# Mutating a helical minibinder against a Finegoldia ABC transporter ATP-binding protein

Target, the ATP-binding protein or a domain of it: MEILKIQNLSKSYLINKDRKNEVLKDVNLTVNENDYIAIVGASGAGKSTLLNVILGFLNYDEGSVKVFSNEVKEFTDEEISDLRSKKISFVPQDLIVFPALTVEENLEMKAEISGVDDFDYEKFIKKYDMEELLELNSAKNLSGGEIKKLMILRALINEPELLILDEPTANLDEEYVDKFLDLLDELNKKMTIICVTHDSRLKNRAKKVYKLSGKNLS

Starting binder, 91 residues: MKRFDLREARKEAEDFHELAKKDNDQFRDLIDETGEEDRRLRRAFERAEDLIDEFKDLMDTDDDDEEFARKFRRILREYRDVMKIIFRRLI

Computed backbone of the complex, before any changes:
């Protein structure tokens, strides 16, 4: 089953009334159920633009983008938000938690948004070997690595069909990287994974690797 | 919920206010980039800003500790509900 189908996708930004900056041109990609994809490319090659189009955060100029057999640009804001809270989970590169909420509240908020009943916060954290988070009440004191771990945990609460990760090993403690990559291998038995990365360790784990270069995906 | 104690409610409110202002600044940039067309998101953000102002006003009242804690607990509950809307539509 095709989870994602991209056909002849093009995206440009206007520089001025006479000139455009093409970021994506004639991009094609098919992602099937249980695929494990790595998208590599230089900084500024359009990797984040591509993810934002897939996630419905950004419109596109030409082509077709279908997620779960539905054209992304035809979703209402509510429909695409619902998809991102249930079938899709996204781990952005930016370190985003709510420091005004506790660690537990950050996770429980996602469980509520996703309609996950009977969420056991302590059991969930221990399952992923992140017990150091149990000792913290407030999210304000987390290191960058701890924030990244919390964001990864938060994304797993809804048990998505499609997990999208933007540079997930960036800011992650080196001692945890191998465990995290082993976790992605286990998760891929149940879900489709798309990663944007420059980390060769993740690239070497992925089942399919695509390069975004010259505004095109190969 | 054991998040706060009546004897420490005022300290917790001050900590929350400072952190909520940081959250607000972070999301302002994101909303300006993506959320201008989303009326529900804009309304949620505006409500978050109003709640931050309510926290500031609460810190300046002469309410007793029990009344202060009751008001703070209401504001916290509403702030959390607003953050769910913002998260769901931006992340």
């Amino acid at each position: 089953m095709e989870i994602l189908k991209i056909q002849n996708l093009s995206k440009s930004y206007l520089i001025n009334k006479d000139r455009k900056n093409e970021v994506l041109k004639d991009v094609n990609l098919t992602v099937n159920e249980n695929d494990y994809i790595a998208i590599v490319g230089a900084s500024g090659a359009g990797k984040s633009t591509l993810l934002n189009v897939i996630l419905g955060f950004l419109n596109y100029d030409e082509g077709s983008v279908k997620v779960f057999s539905n054209e992304v640009k035809e979703f209402t804001d509510e429909e695409i938000s619902d998809l991102r809270s249930k079938k899709i989970s996204f781990v952005p590169q930016d370190l985003i938690v709510f420091p005004a909420l506790t660690v537990e509240e950050n996770l429980e908020m996602k469980a509520e948004i996703s309609g996950v009943d009977d969420f056991d916060y302590e059991k969930f954290i221990k399952k992923y070997d992140m017990e150091e988070l149990l000792e913290l009440n407030s999210a304000k004191n987390l290191s960058g690595g701890e924030i990244k771990k919390l964001m990864i945990l938060r994304a797993l609460i809804n048990e998505p069909e499609l997990l999208i990760l933007d540079e997930p090993t960036a800011n992650l403690d080196e001692e945890y990287v191998d465990k995290f990559l082993d976790l992605l291998d286990e998760l891929n038995k149940k879900m489709t994974i798309i990663c944007v990365t420059h980390d060769s360790r993740l690239k070497n784990r992925a089942k399919k690797v695509y390069k975004l270069s010259g505004k095109n995906l190969s | 919920m054991k998040r706060f104690d009546l004897r420490e409610a005022r300290k917790e409110a001050e900590d929350f206010h400072e952190l909520a202002k940081k959250d607000n600044d972070q999301f302002r940039d994101l909303i300006d980039e993506t959320g201008e067309e989303d009326r529900r998101l804009r309304r949620a953000f505006e409500r978050a800003e109003d709640l931050i102002d309510e926290f500031k006003d609460l810190m300046d009242t002469d309410d007793d500790d029990e009344e202060f804690a009751r008001k703070f607990r209401r504001i916290l509950r509403e702030y959390r509900d607003v953050m769910k809307i913002i998260f769901r539509r931006l992340i």

The starting binder's first and third helices lay against a largely hydrophobic target surface formed by Ile96, Phe98, Pro99, Ala100, Met109 and Ile113. Acidic target residues bordered it, including Glu78, Asp82, Glu105 and Glu112. All structures and outcomes came from computational prediction, not measurement. Below, mutated residues belong to the binder and their contact partners to the target.

## Arginine 80 to tyrosine

Arg80, in the third helix, formed a salt bridge with Glu112. The candidate ranked higher than the starting design and became the current lead. Tyr80 packed against Leu101, Glu105, Met109 and Glu112, and hydrogen-bonded to Glu112 and the Met109 backbone. Covering nonpolar surface while keeping polar contacts probably outweighed the lost charge pair.

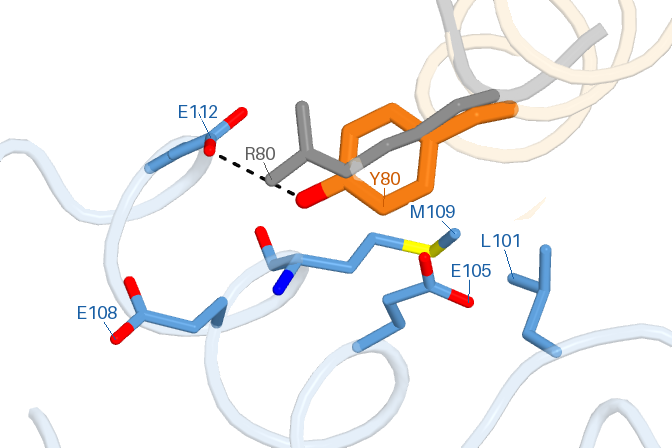
Arginine 80 (gray) to tyrosine (orange), beside target Leu101, Glu105, Met109 and Glu112 (blue). Throughout, dashed lines are the polar contacts of just the one model drawn; a bond that most other predictions lack is treated as absent in the text.

## Threonine 34 to tyrosine, aspartate 38 to asparagine, arginine 88 to serine, arginine 89 to tryptophan

Thr34 touched Phe57, and Asp38 lay near the like-charged Asp77. Both arginines, late in the third helix, paired with Glu78, and Arg88 also with Asp82. The calculation strongly disfavored this candidate. Ser88 and Trp89 still reached Ser81, but the salt bridges were gone, plausibly costing more than relieving the repulsion at Asp77 gained.

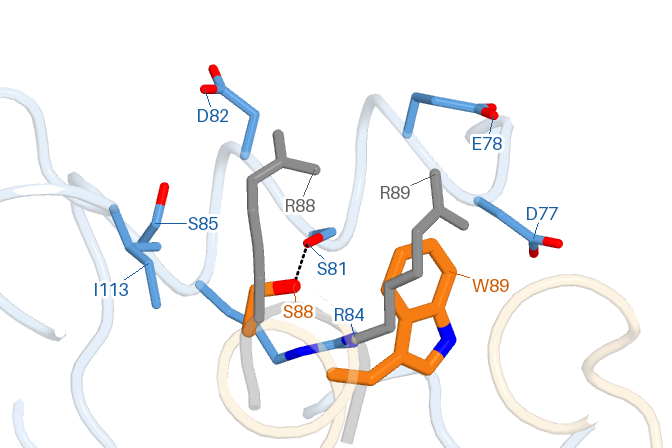
Arginine 88 to serine and arginine 89 to tryptophan, near target Glu78, Ser81 and Asp82.

## Lysine 2 to proline, aspartate 23 to asparagine, arginine 89 to tyrosine, isoleucine 91 to leucine

Lys2 made a backbone hydrogen bond to Glu105, Asp23 touched Phe98 and Pro99, Arg89 paired with Glu78, and the terminal Ile91 touched Ile96. This combination ranked lower. Leu91 added Pro92 and Asn23 bonded to the Val97 backbone, but losing the Glu105 bond and Arg89's salt bridge may have mattered more.

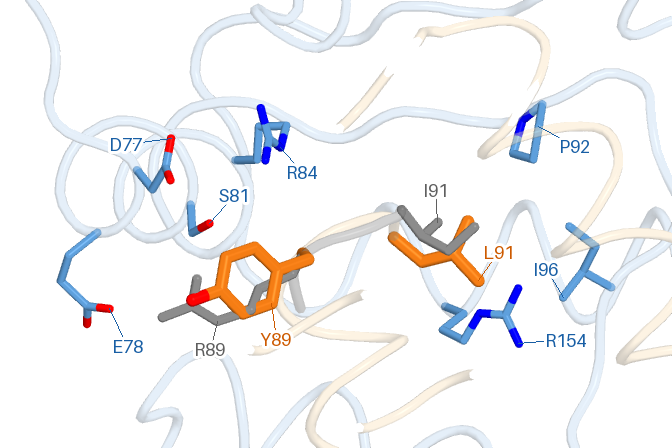
Isoleucine 91 to leucine and arginine 89 to tyrosine, near target Glu78, Pro92 and Ile96.

## Phenylalanine 27 to asparagine, lysine 84 to alanine, phenylalanine 87 to glutamine, leucine 90 to aspartate

Phe27 covered Ile96 and Phe98, while Lys84 touched Met109 and Ile113 and paired with Glu112. Phe87 sat among Phe98, Lys110, Ile113 and Arg154; Leu90 grazed Phe57. The candidate ranked far lower, with no reliable placement on the target. Stripping so much hydrophobic surface likely undermined the interface.

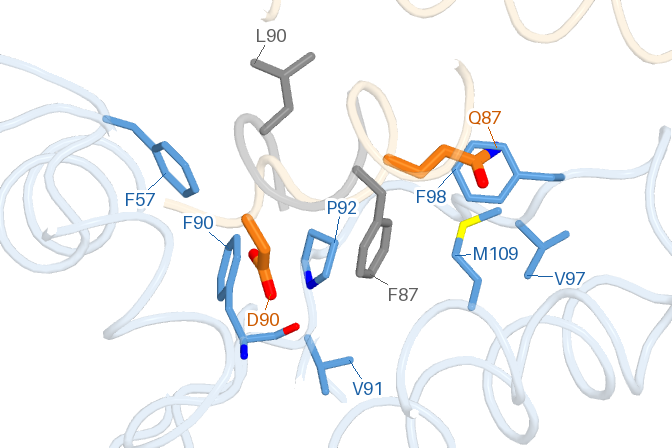
Phenylalanine 87 to glutamine and leucine 90 to aspartate, overlaid on the earlier pose near target Phe57 and Phe98.

## Lysine 2 to tyrosine, glutamine 26 to tyrosine, phenylalanine 27 to isoleucine, tyrosine 80 to threonine

Lys2 bonded to Glu105, Gln26 and Phe27 met Ile96 from the first helix, and Tyr80 spanned Leu101 to Glu112. The result was heavily disfavored. Tyr26 touched Asp94 and Ile96, but Ile27 made no lasting contact and Thr80 only brushed Leu101. These two smaller side chains apparently could not reach as far as the rings.

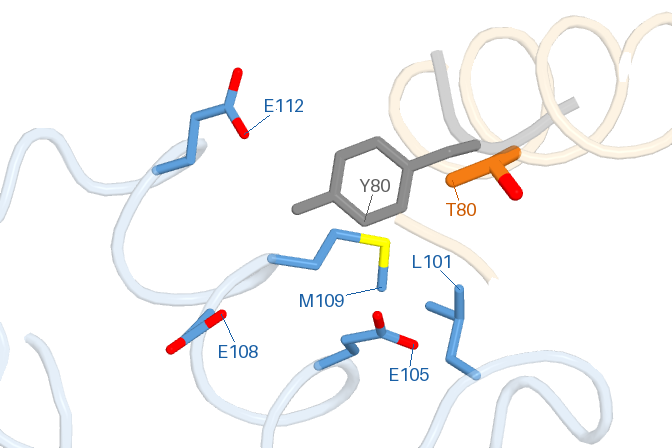
Tyrosine 80 to threonine, near target Leu101, Met109 and Glu112.

## Glutamate 12 to phenylalanine, phenylalanine 27 to tyrosine, leucine 76 to serine, tyrosine 80 to glutamate

Glu12 and Leu76 had no stable partners, whereas Phe27 and Tyr80 packed on the hydrophobic surface. The candidate ranked far lower and could not be placed with confidence. Glu80 would have faced Glu105 and Glu112, making repulsion one possible cause.

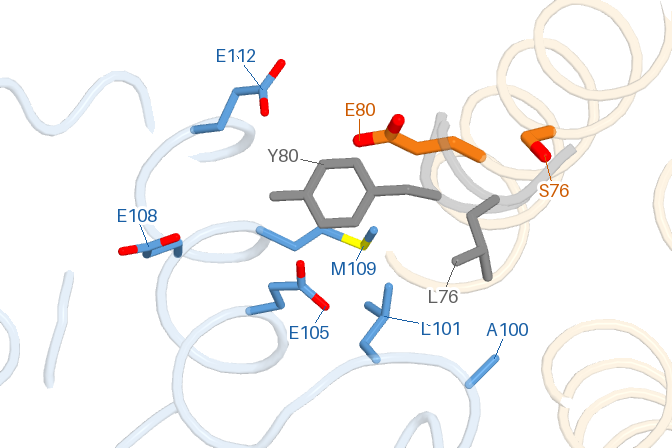
Tyrosine 80 to glutamate and leucine 76 to serine, near target Leu101, Glu105 and Glu112.

## Glutamate 12 to alanine, leucine 30 to tyrosine, glutamate 33 to aspartate, arginine 89 to glycine

Glu12 lacked a partner, Leu30 grazed Ile96, Glu33 grazed Leu58, and Arg89 paired with Glu78. The calculation disfavored the set. Tyr30 made only glancing contacts, while Gly89 kept just a backbone bond to target Arg84. The missing salt bridge and glycine's poor helix propensity may both have contributed.

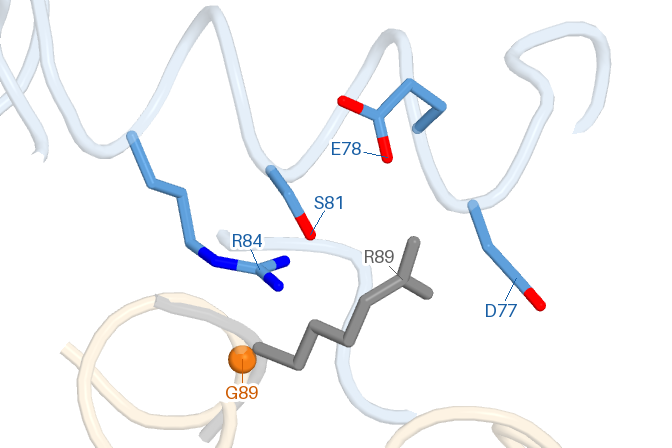
Arginine 89 to glycine, near target Glu78 and Arg84.

## Aspartate 23 to valine

Asp23, in the first helix, rested against Phe98 and Pro99. Valine ranked lower. It scarcely reached Val97 and Phe98, and binder Phe27, Tyr80 and Phe87 each lost a contact. Although more hydrophobic, the branched side chain may have unsettled the helix's fit.

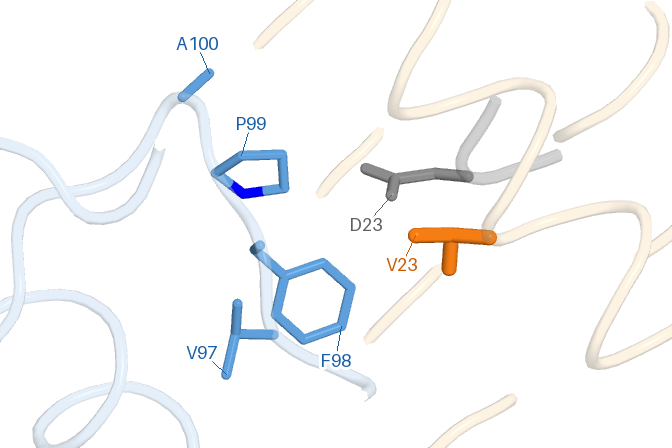
Aspartate 23 to valine, near target Val97, Phe98 and Pro99.

## Tyrosine 79 to tryptophan, methionine 83 to histidine, lysine 84 to tyrosine, arginine 88 to threonine

Tyr79 brushed Ala100, Met83 covered Phe98 and Met109, and Lys84 and Arg88 supplied salt bridges. Together these third-helix mutations were strongly disfavored, leaving no dependable binding geometry. Removing two positive charges while making position 83 more polar offered a likely explanation.

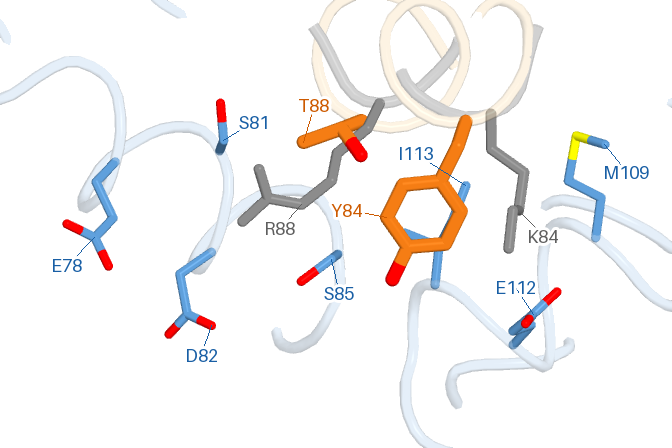
Lysine 84 to tyrosine and arginine 88 to threonine, near target Glu78, Asp82 and Glu112.

## Lysine 2 to arginine, threonine 34 to arginine

Lys2, in the opening loop, bonded to Glu105 through its backbone, and Thr34 touched Phe57. The pair ranked higher and became the current lead. Both contacts survived, and Arg2 added a salt bridge to Glu105 and a hydrogen bond to the Ala100 backbone. These additions may have helped, although neither mutation was tested alone.

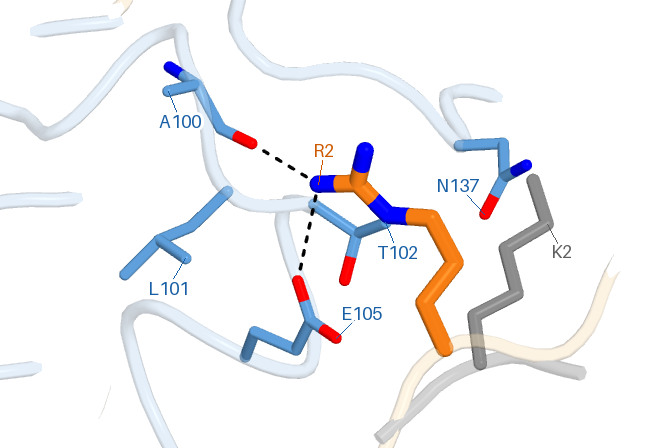
Lysine 2 to arginine, near target Ala100 and Glu105.

## Lysine 11 to alanine, glutamine 26 to arginine, leucine 76 to tyrosine, phenylalanine 87 to leucine

Lys11 and Leu76 made no lasting contacts, Gln26 touched Ile96, and Phe87 sat between Phe98 and Ile113. The calculation favored this candidate, and all four mutations were carried forward. Arg26 hydrogen-bonded to the Leu95 and Val97 backbones, Tyr76 packed on Leu101 and bonded to Glu105, and Leu87 traded Lys110 for Met109. Binder Arg40 and Arg89 also paired with Asp77. The broader polar network plausibly contributed.

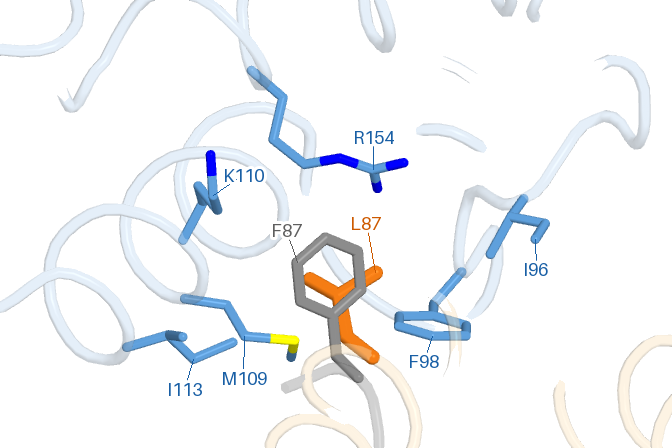
Phenylalanine 87 to leucine, near target Phe98, Met109 and Ile113.

## Aspartate 5 to isoleucine

Asp5, in the opening loop, had no steady partner. The ranking was essentially unchanged, and the mutation was not kept. Ile5 found no partner either, presumably lying too far from the target.

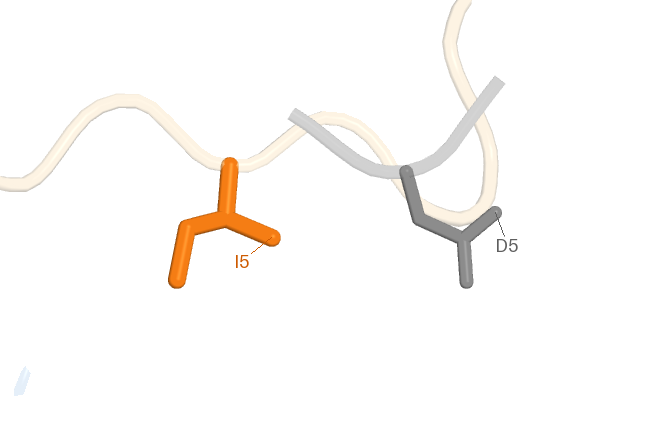
Aspartate 5 to isoleucine, with the old binder overlaid on the new pose and no target residue close enough to draw.

## Aspartate 23 to asparagine, phenylalanine 55 to valine, leucine 90 to isoleucine, isoleucine 91 to leucine

Asp23 touched Pro99, Leu90 touched Ile96, and Ile91 met Pro92 and Lys110; Phe55, in the second helix, had no stable contact. The candidate ranked higher and became the current lead. Asn23 and Ile90 kept their partners, while Leu91 packed against target Phe90, Pro92 and Ile96. Better terminal packing may have helped, but Asn23 and Leu91 had also appeared in a disfavored combination, so no single mutation could be credited.

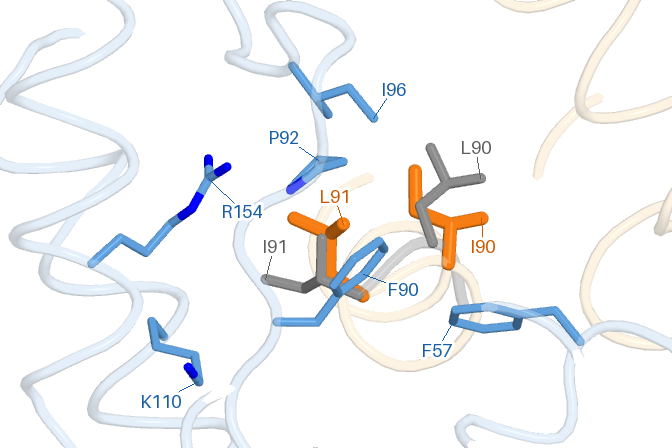
Isoleucine 91 to leucine and leucine 90 to isoleucine, near target Phe90, Pro92 and Ile96.

## Arginine 2 to lysine, phenylalanine 16 to leucine, arginine 34 to leucine, tyrosine 80 to methionine

Arg2 met Thr102 and Glu105, Phe16 touched Ala100, Arg34 touched Phe57, and Tyr80 combined packing with two hydrogen bonds. This candidate ranked far lower. The leucines kept their partners and Lys2 paired with Glu104, but Met80 retained only Leu101 and Met109. Binder Tyr76, Tyr79 and Met83 also lost contacts, suggesting that Tyr80 had supported its neighbors.

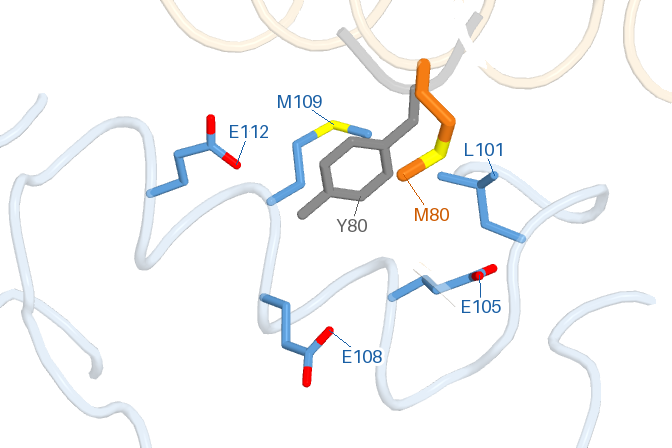
Tyrosine 80 to methionine, near target Leu101, Met109 and Glu112.

## Lysine 84 to arginine

Lys84 lay across Met109 and Ile113 and paired with Glu112. The calculation was indifferent, so lysine stayed. Arginine reproduced those contacts, suggesting that either long, positive side chain suited the position.

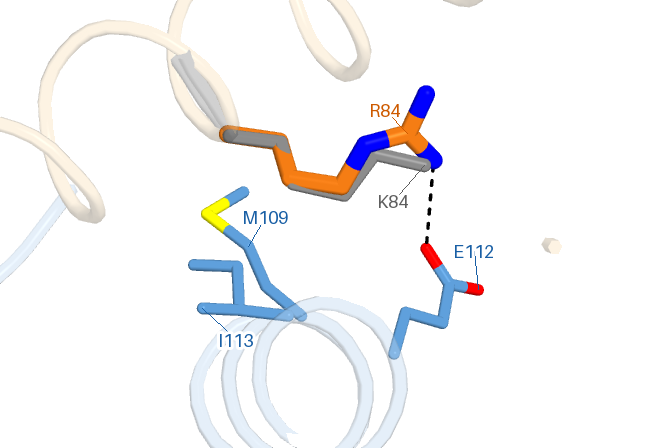
Lysine 84 to arginine, near target Met109, Glu112 and Ile113.

## Alanine 20 to leucine, arginine 34 to tyrosine, glutamate 37 to proline, tyrosine 79 to threonine

Ala20 grazed Ala100 and Glu37 grazed Asp77, while Arg34 packed on Phe57 and Tyr79 on Leu101. The mutations were disfavored. Tyr34 added Asn52, but Thr79 lost Leu101, and binder Ile90 and Leu91 left Ile96. Reduced packing, or proline distorting the first helix's end, could have been responsible.

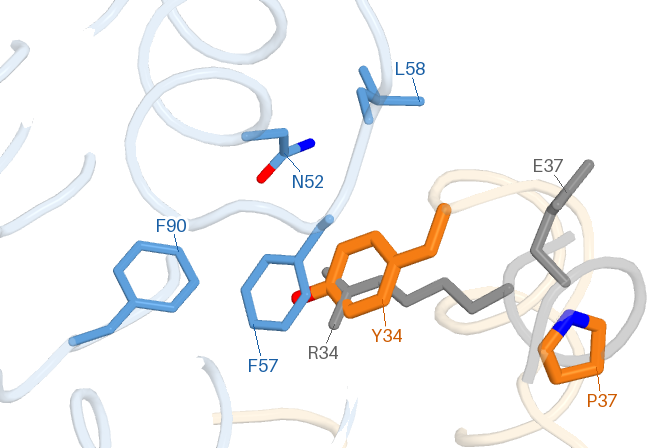
Arginine 34 to tyrosine and glutamate 37 to proline, near target Asn52 and Phe57.

## Glutamate 33 to lysine, leucine 87 to tyrosine

Glu33 had no stable partner; Leu87 touched Phe98, Met109, Ile113 and Arg154. The candidate ranked about level with the current lead and was set aside. Lys33 remained unpaired. Tyr87 exchanged Met109 for packing and a hydrogen bond with Lys110, while binder Arg89 lost its Glu78 salt bridge. Gains and losses seemingly canceled.

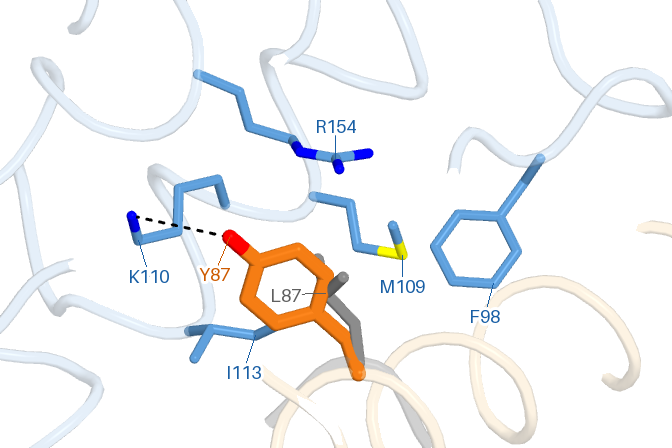
Leucine 87 to tyrosine, near target Phe98, Lys110 and Ile113.

## The resulting design

The best design overall: MRRFDLREARAEAEDFHELAKKNNDRFRDLIDERGEEDRRLRRAFERAEDLIDEVKDLMDTDDDDEEFARKFRRIYREYYDVMKIILRRIL

It carried Arg2, Ala11, Asn23, Arg26, Arg34, Val55, Tyr76, Tyr80, Leu87, Ile90 and Leu91. It ranked far higher than the starting design, with a confidently predicted interface.

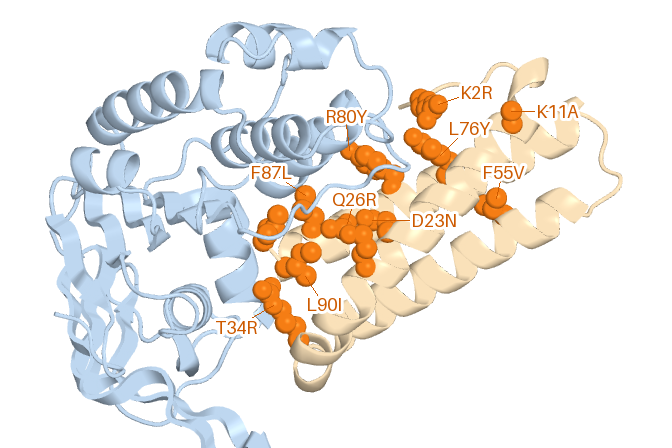
The final complex, with the target pale blue, the binder pale orange and mutated side chains as orange spheres.

## What the predictions favor

The clearest preference was for tyrosine at binder position 80, packing on target Leu101 and Met109 while hydrogen-bonding to Glu112. Around it, the favored designs placed Phe27, Met83 and Leu87 against target Phe98, Tyr76 and Tyr79 against Leu101, and aliphatic residues 90 and 91 against Ile96. Position 87 also accommodated phenylalanine or tyrosine.

At the acidic border, the predictions favored long, positive binder side chains: lysine or arginine at 84 for target Glu112, and arginines at 88 and 89 for Asp77, Glu78 and Asp82. Binder Arg2 and Arg26 added peripheral hydrogen bonds.

The calculations argued against valine at 23, removing those third-helix charges, replacing Tyr80 with threonine, glutamate or methionine, and putting small or strongly polar residues at 27, 83 or 87. Apart from valine 23, these warnings came from combined mutations, so their individual costs remained uncertain.